The target was SdhE from a gammaproteobacterium, a small assembly factor that helps attach the FAD cofactor to succinate dehydrogenase. The site was an arginine-rich stretch of helix near its N-terminus, the loop that follows, and parts of neighbouring helices.

Target sequence: MERRLRWQCRRGLLELDLLLLRFVDEQYFTLDADNQQVFQALLKLPDQTLLSWVQGQEIPADEFKNIIINITQ

The starting design, a 92-residue minibinder with three helices: SPPASDVDALARELLELGRREIRRFQRVAEETRNPKLAEELRILVRRMSQFVANMLARSDRADSPAEKARILESAIDHLEDWVQDGRDYFSQ

The predicted pose of the binder on its target:
């Protein structure tokens, strides 16, 4: 499971990949099941959407606001 | 700081690592009987190819040999970890 999750974090955009991987290494497994599912749903979104959110170029959709804050801190 | 010859060597190292490992993953995608795995590997191969090309282009645009080397070293480190994750994932 952890290896599959890390595999899904690698989008080929260095800065995004590193943020997602750090979140998995440091926070993901401490989350409750609902928040783990939010992260899994986040990984299904387009790479440019994720990049725009983590760079602060666009405001995340409401259901992803908290997870994006935790990824970027 | 690194001379221009070190930058060229790092760029060659990134290309060689990328070409070798992308071909390895392509062969796994072609040989597997698991269609979900094959699709994941095709996406991976596309993403790794784009990553290598993008990091080379970023290095080409950088202003100094030191900055070029930092970009290429970061790319090599990231690609090595990515390849290792891929090997671990498929061995499970």
């Amino acid at each position: 499971m952890e290896r599959r999750l890390r595999w899904q974090c690698r989008r080929g955009l260095l800065e995004l990949d590193l943020l997602l991987l750090r979140f998995v290494d440091e926070q993901y497994f401490t989350l409750d099941a609902d928040n783990q599912q939010v992260f899994q749903a986040l990984l299904k979104l387009p790479d440019q959407t994720l990049l725009s959110w983590v760079q602060g170029q666009e405001i995340p959709a409401d259901e992803f606001k908290n997870i994006i804050i935790n990824i970027t801190q | 700081s690194p001379p221009a010859s070190d930058v060229d060597a790092l760029a060659r190292e990134l290309l060689e690592l990328g070409r070798r490992e992308i071909r390895r993953f392509q062969r796994v995608a072609e040989e597997t009987r698991n269609p979900k795995l094959a699709e994941e590997l095709r996406i991976l191969v596309r993403r790794m190819s784009q990553f290598v090309a993008n990091m080379l282009a970023r290095s080409d645009r950088a202003d100094s040999p030191a900055e070029k080397a930092r970009i290429l070293e970061s790319a090599i480190d990231h690609l090595e970890d990515w390849v290792q994750d891929g090997r671990d994932y498929f061995s499970q």

At the start, the binder's Phe25, Leu44, Trp82, Tyr89 and Phe90 gathered around target Trp7, while its Phe51 and His78 lay against target Leu14. Salt bridges joined binder Asp85 to target Arg6 and Arg10, binder Arg47 to target Asp47, and binder Arg58 to target Glu15.

All structures, and every verdict on whether binding rose, fell or held, were computed rather than measured. Each round mutated the best design so far, called the parent sequence. Residues belong to the binder unless labelled as the target's.

## Round 1: positions 40, 51 and 90

Introducing Glu40→Asp, Phe51→Met and Phe90→Tyr was predicted to weaken binding. Phe51, on helix 2, had covered target Gly12 and Leu14, whereas methionine kept only Gly12. Tyr90 lost the packing that phenylalanine had made on target Trp7, and position 40 remained marginal. Thinner hydrophobic contact was a plausible cause, though no single mutation could be blamed.

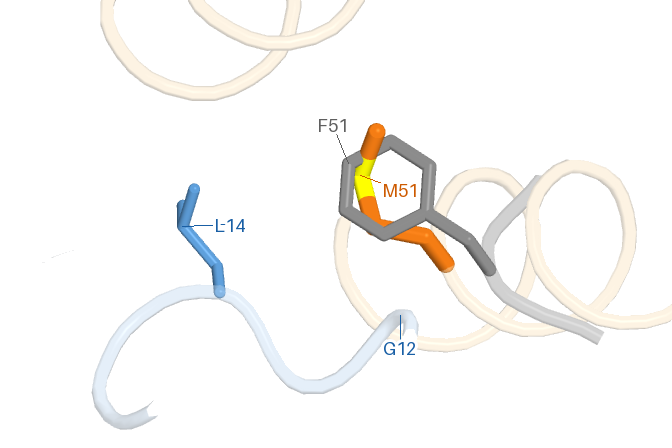
Phe51→Met beside target Gly12 and Leu14, with the old side chain in gray, the new one in orange and target residues in blue. Each close-up shows one of several predicted models, with close polar atoms joined by dashes; the text counts only contacts that most of the models share.

## Round 2: position 82

Trp82→Tyr came out behind the parent sequence in the predictions. From helix 3, tyrosine reached the same target residues as tryptophan: Trp7, Arg10 and Gly12. Nearby, however, Asp85 lost its salt bridge to target Arg6 and settled against target Trp7, so the cost may have been indirect.

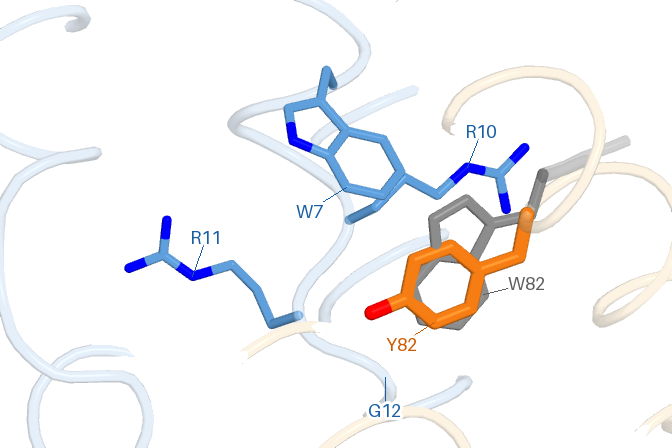
Trp82→Tyr with target Trp7, Arg10, Arg11 and Gly12.

## Round 3: positions 74 and 82

The variant with Ser74→Arg and Trp82→Phe was expected to bind about as well as the parent sequence, which was retained. The smaller ring at 82 lost target Trp7, and Arg74 only grazed the target. Meanwhile His78 gained a hydrogen bond to target Arg10 and contact with target Leu18, perhaps offsetting the loss.

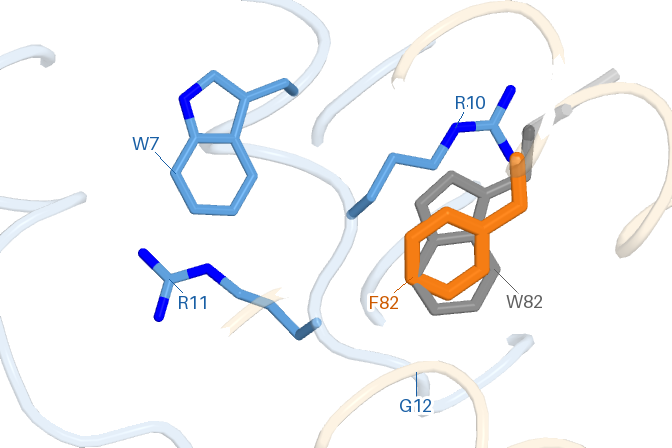
Trp82→Phe with target Trp7, Arg10, Arg11 and Gly12.

## Round 4: positions 78, 82 and 92

Together, His78→Val, Trp82→Tyr and Gln92→Ser seemed to hurt predicted binding badly. The variant could not be placed reliably on the target, so its contacts were unknown. His78 had rested on target Leu14 and hydrogen-bonded to target Asp17, a bond that valine's side chain cannot make. Since Gln92 had been peripheral and Tyr82 alone had cost less, suspicion fell on losing the histidine.

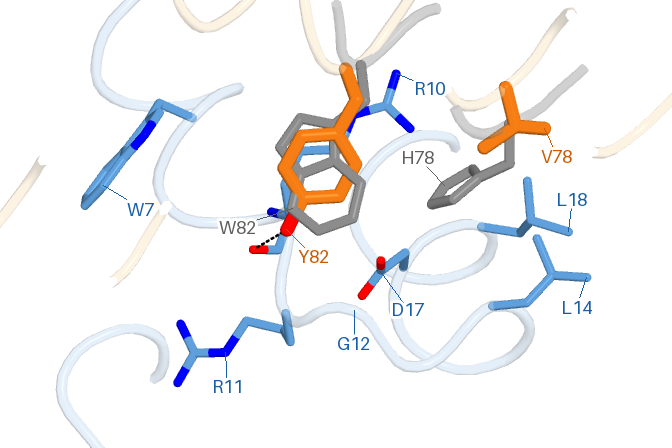
Trp82→Tyr and His78→Val among target residues including Trp7, Arg10, Leu14 and Asp17.

## Round 5: positions 19 and 25

With Arg19→Glu and Phe25→Tyr in helix 1, binding was predicted to improve, and both mutations entered the parent sequence. Position 19 had no lasting target contact in either form, and Tyr25 touched target Trp7 less than phenylalanine had. Elsewhere, Glu40 gained a hydrogen bond to target Trp7 and His78 reached target Leu18, while Tyr89 lost its hydrogen bond to target Arg4. The mutated residues' own contacts did not explain the gain.

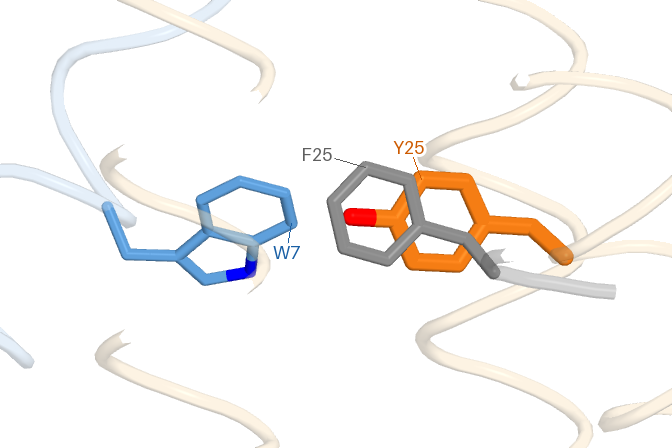
Phe25→Tyr beside target Trp7.

## Round 6: positions 73 and 82

When modelled, Glu73→Arg with Trp82→Phe fell behind the parent sequence. Neither residue at 73 engaged the target. Phe82 held target Trp7 and Arg10 but let go of target Gly12, and the new hydrogen bond from Glu40 disappeared. As in round 3, phenylalanine covered less than tryptophan, this time with no visible compensation.

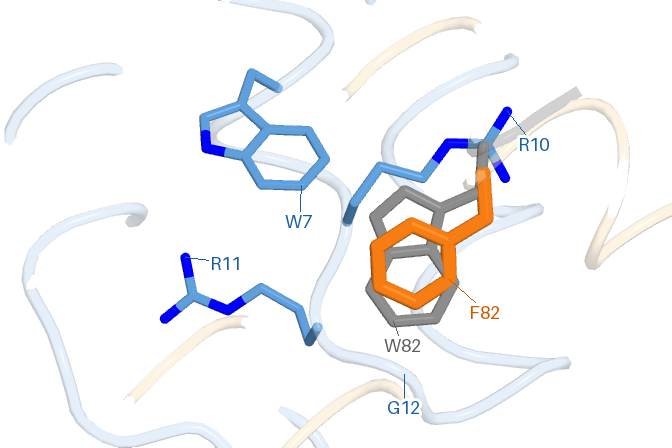
Trp82→Phe alongside target Trp7, Arg10, Arg11 and Gly12.

## Round 7: positions 40, 47 and 89

The variant carrying Glu40→Ser, Arg47→Leu and Tyr89→Trp was predicted to bind far less avidly than the parent sequence. No trustworthy model of the complex emerged. Arg47 had lain along target Arg11, despite their like charges, and paired with target Asp47, which uncharged leucine could not do. The hydrogen bond from Glu40 and the packing of Tyr89 on target Arg4 and Trp7 were also at stake, so the damage may have been shared.

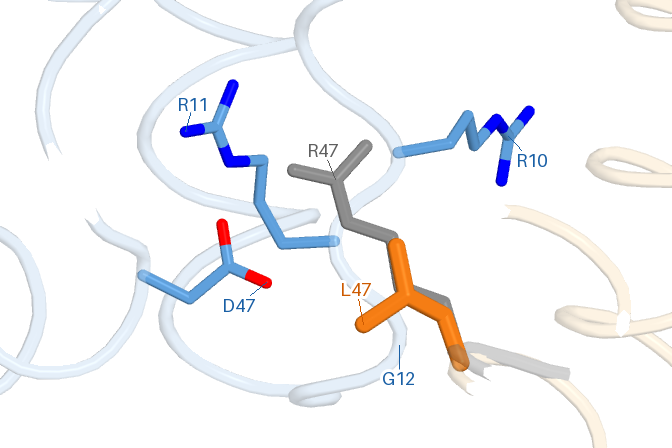
Arg47→Leu, with the variant laid onto the earlier design's pose, near target Arg10, Arg11, Gly12 and Asp47.

## Round 8: position 44

The Leu44→Gly mutation seemed to help predicted binding and was carried forward. Leucine had pressed against target Trp7, which glycine scarcely reached. In its absence, Tyr25 and Glu40 both packed against that ring, and Glu40 traded its hydrogen bond there for a salt bridge to target Arg4, although His78 lost target Leu18. Glycine usually destabilizes a helix, but here removing a side chain may have let the neighbours fit more closely around the target's tryptophan.

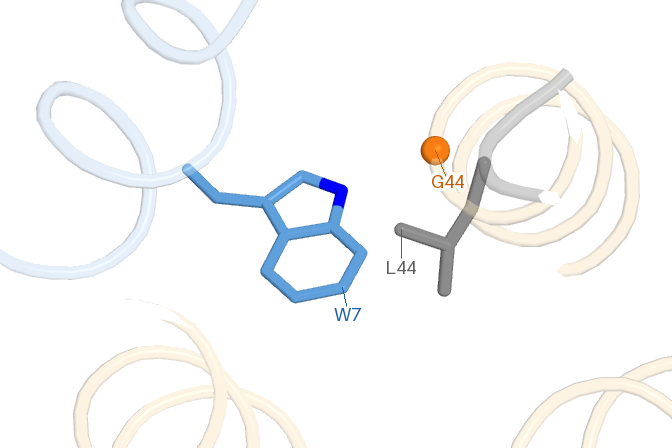
Leu44→Gly beside target Trp7.

## Round 9: positions 40 and 47

Putting Glu40→Asp and Arg47→Trp into the binder weakened its computed binding. Trp47 still lay on target Arg11 but offered no charge to target Asp47. The shorter Asp40 kept the bridge to target Arg4, lost a hydrogen bond to target Gln8, and swapped packing on target Trp7 for a backbone hydrogen bond. New salt bridges from Asp81 to target Arg6 and Arg10 apparently did not make up the difference.

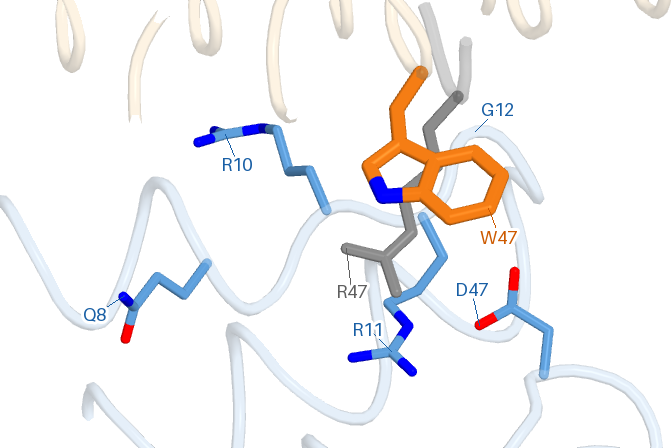
Arg47→Trp with target Gln8, Arg10, Arg11, Gly12 and Asp47.

## Round 10: positions 47, 58 and 78

The combination of Arg47→Lys, Arg58→Glu and His78→Arg finished far behind the parent sequence in the calculations. Lys47 preserved the bridge to target Asp47, but reversing the charge at 58 removed the one to target Glu15. Arg78 kept only target Leu14, giving up histidine's hydrogen bonds to target Arg10 and Asp17. Positions 58 and 78 therefore looked the likelier sources of harm.

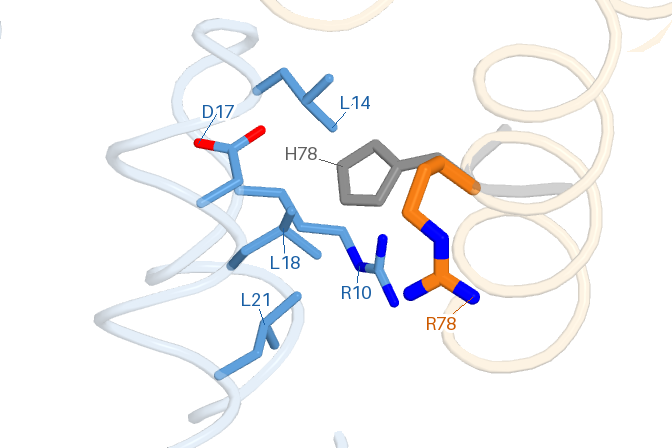
His78→Arg with target Arg10, Leu14, Asp17, Leu18 and Leu21.

## Round 11: positions 47 and 74

The Arg47→Lys and Ser74→Val variant was predicted to bind about as avidly as the parent sequence and was not adopted. Lysine again kept both the packing on target Arg11 and the bridge to target Asp47, suggesting that either long, positive side chain could serve. Val74 added contact with target Leu14, while Glu40 lost its packing on target Trp7 and its bond to target Gln8, gaining a backbone hydrogen bond to the tryptophan.

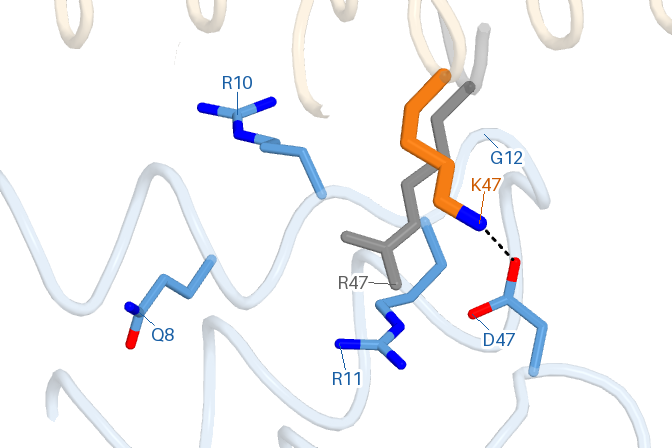
Arg47→Lys with target Gln8, Arg10, Arg11, Gly12 and Asp47.

## Round 12: positions 44, 47 and 89

Gly44→Phe, Arg47→Gly and Tyr89→Arg appeared to do great harm to modelled binding. Without a dependable structure, the reasons could only be inferred from the parent sequence. Phenylalanine put bulk back beside target Trp7, glycine removed the partner of target Asp47, and arginine brought a positive charge to where Tyr89 had met target Arg3 and Arg4.

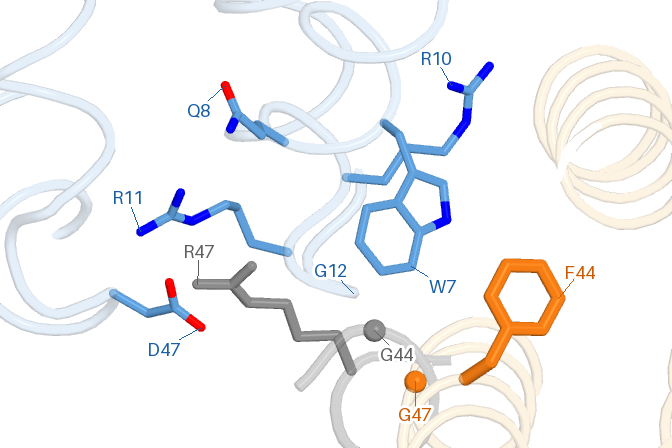
Arg47→Gly and Gly44→Phe among target residues including Trp7, Arg11 and Asp47.

## Round 13: position 81

With Asp81→Gln introduced, binding was expected to stay about the same, and the parent sequence stood. Both side chains merely brushed target Arg10. The negative charge at 81 thus seemed to contribute little, even so close to an arginine.

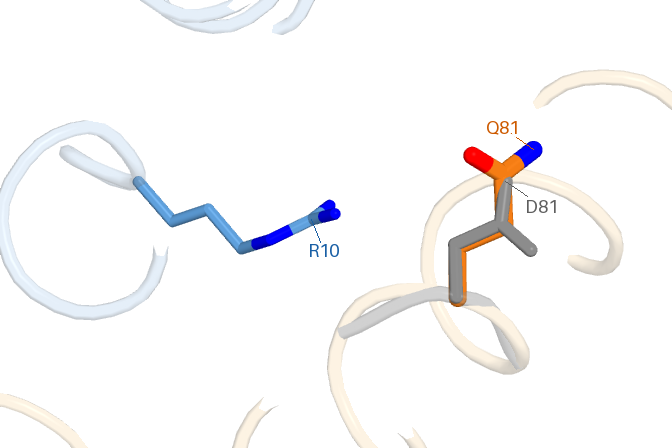
Asp81→Gln beside target Arg10.

## Round 14: positions 80, 81 and 82

Glu80→Gln, Asp81→Ser and Trp82→Phe came out ahead in the predictions, and all three joined the parent sequence. Position 80 made no steady contact, but the small hydroxyl side chain of Ser81 hydrogen-bonded to target Arg10. Phe82 kept target Trp7 and Arg10 while releasing target Gly12.

On helix 2, Gln50 gained a hydrogen bond to the backbone of target Arg11 and contact with target Leu13. His78 exchanged its backbone hydrogen bond to target Arg10 for another bond to that residue, and Glu40 loosened its hold on target Trp7 and Gln8. Smaller side chains may have let the target's loop settle closer. Phe82 had brought no gain in its earlier combinations, so the credit belonged to the set.

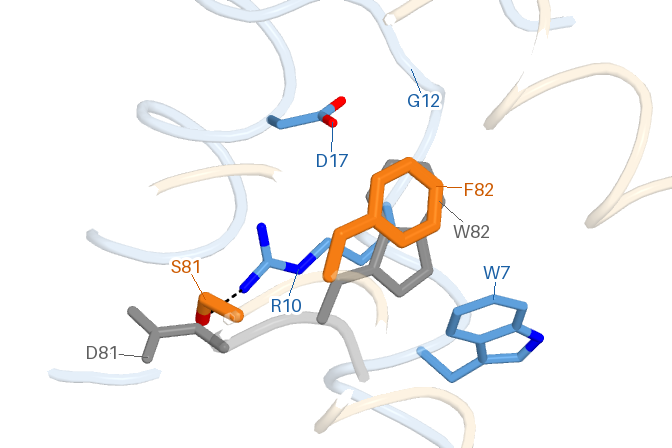
Trp82→Phe and Asp81→Ser with target Trp7, Arg10, Gly12 and Asp17.

## Round 15: position 92

The Gln92→Asn variant was computed to bind about as well as the parent sequence, so glutamine stayed. The shorter amide mostly withdrew from target Arg3, suggesting that this contact at the binder's very end mattered little.

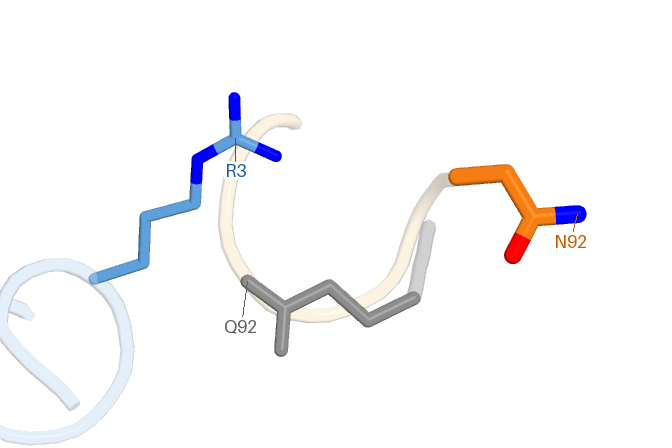
Gln92→Asn beside target Arg3.

## Round 16: positions 47 and 89

Pairing Arg47→Trp with Tyr89→Trp seemed to hurt predicted binding severely. The calculation found no convincing arrangement of the two proteins. One tryptophan removed the charge facing target Asp47, and the other may have been too bulky for tyrosine's place against target Arg3, Arg4 and Trp7. Their effects could not be separated.

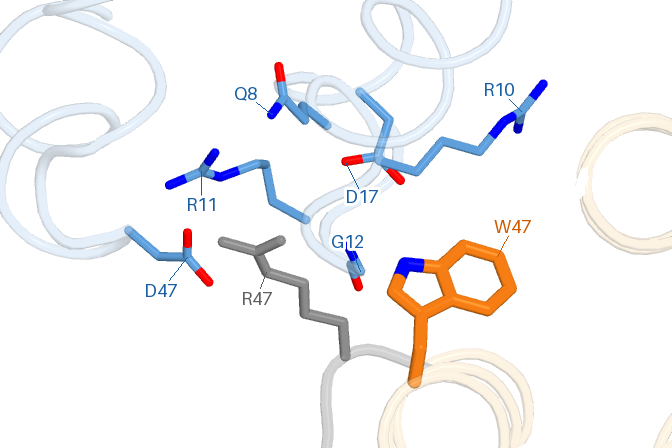
Arg47→Trp among target residues including Arg10, Arg11, Asp17 and Asp47.

## Round 17: positions 47 and 88

Introducing Arg47→Glu and Asp88→Glu was predicted to weaken binding greatly. The binder's placement again became uncertain. Lengthening Asp88, which had leaned on target Arg3, was chemically mild. The charge reversal at 47 was the stronger suspect, since it would turn attraction to target Asp47 into repulsion, whatever an acid might gain from nearby target Arg11.

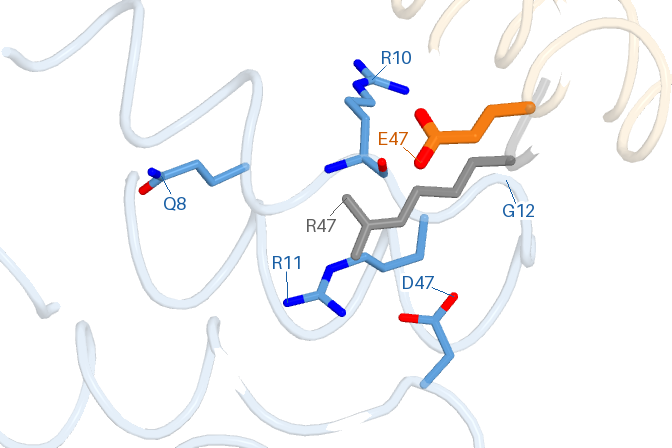
Arg47→Glu with target Gln8, Arg10, Arg11, Gly12 and Asp47.

## Round 18: positions 58 and 89

In the modelling, Arg58→Lys with Tyr89→Ile trailed the parent sequence. Lysine kept the positive charge but lost the salt bridge to target Glu15, perhaps for lack of reach. Ile89 touched the same target residues as tyrosine, though a branched side chain may fit them less well than a flat ring. Gln50 also lost its grip on the target's loop, and new contacts from Glu40 and Asn54 did not appear to compensate.

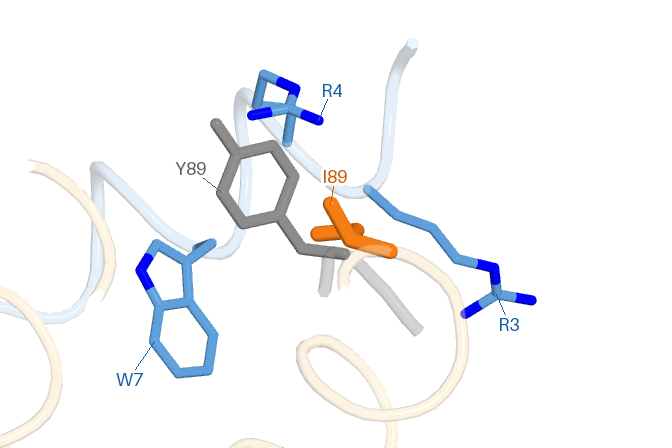
Tyr89→Ile with target Arg3, Arg4 and Trp7.

## Round 19: positions 51, 82 and 89

The variant with Phe51→Leu, Phe82→Asn and Tyr89→Gly was expected to bind far less avidly than the parent sequence. Leu51 still covered target Gly12 and Leu14 but lost a backbone-to-backbone hydrogen bond with the glycine. Asn82 and Gly89 both gave up target Trp7, and His78 lost its bond to target Arg10. Although Met48 gained contact with target Trp7, removing three aromatic rings probably stripped away too much packing surface.

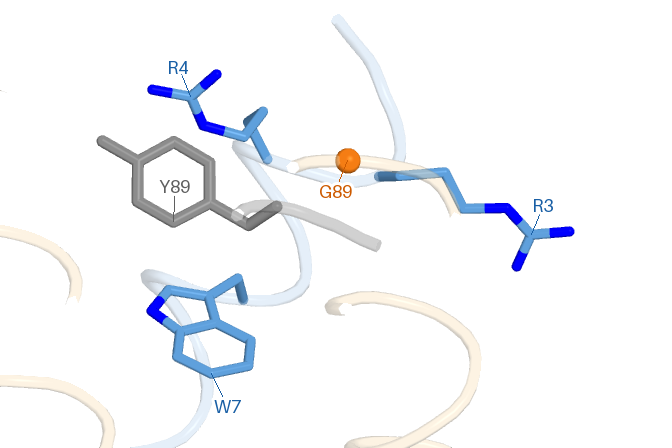
Tyr89→Gly with target Arg3, Arg4 and Trp7.

## The resulting design and the target's preferences

The best design was the one from round 14: SPPASDVDALARELLELGEREIRRYQRVAEETRNPKLAEELRIGVRRMSQFVANMLARSDRADSPAEKARILESAIDHLQSFVQDGRDYFSQ

It carried Arg19→Glu, Phe25→Tyr, Leu44→Gly, Glu80→Gln, Asp81→Ser and Trp82→Phe. Its interface was modelled with confidence, and it was predicted to bind far better than the starting design.

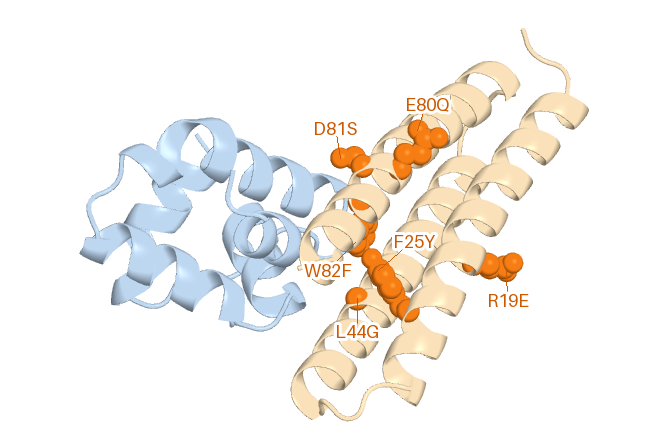
The whole final complex, with the target in pale blue, the binder in pale orange and side chains that differ from the start as orange spheres.

The predictions favored aromatic rings around target Trp7, supplied by Tyr25, Phe82, Tyr89 and Phe90, with glycine leaving room at 44. At 82, tryptophan did better than tyrosine, and phenylalanine advanced only alongside Gln80 and Ser81. Along the target's loop and the helix after it, the favored design placed Phe51 over target Gly12 and Leu14, and His78 against target Leu14 and Leu18. Polar side chains supplied hydrogen bonds there, from Gln50 to the loop's backbone and from His78 and Ser81 to target Arg10.

They also favored matched charges: arginine or lysine at 47 for target Asp47, and arginine at 58 for target Glu15. Asp85 paired with target Arg6 and Arg10, though it was never varied. Positions 74 and 92 appeared tolerant. The changes to avoid, judged mostly from combined mutations, were removing the positive charge at 47, replacing Arg58, His78 or Tyr89, and giving up the aromatic rings at 51 and 82.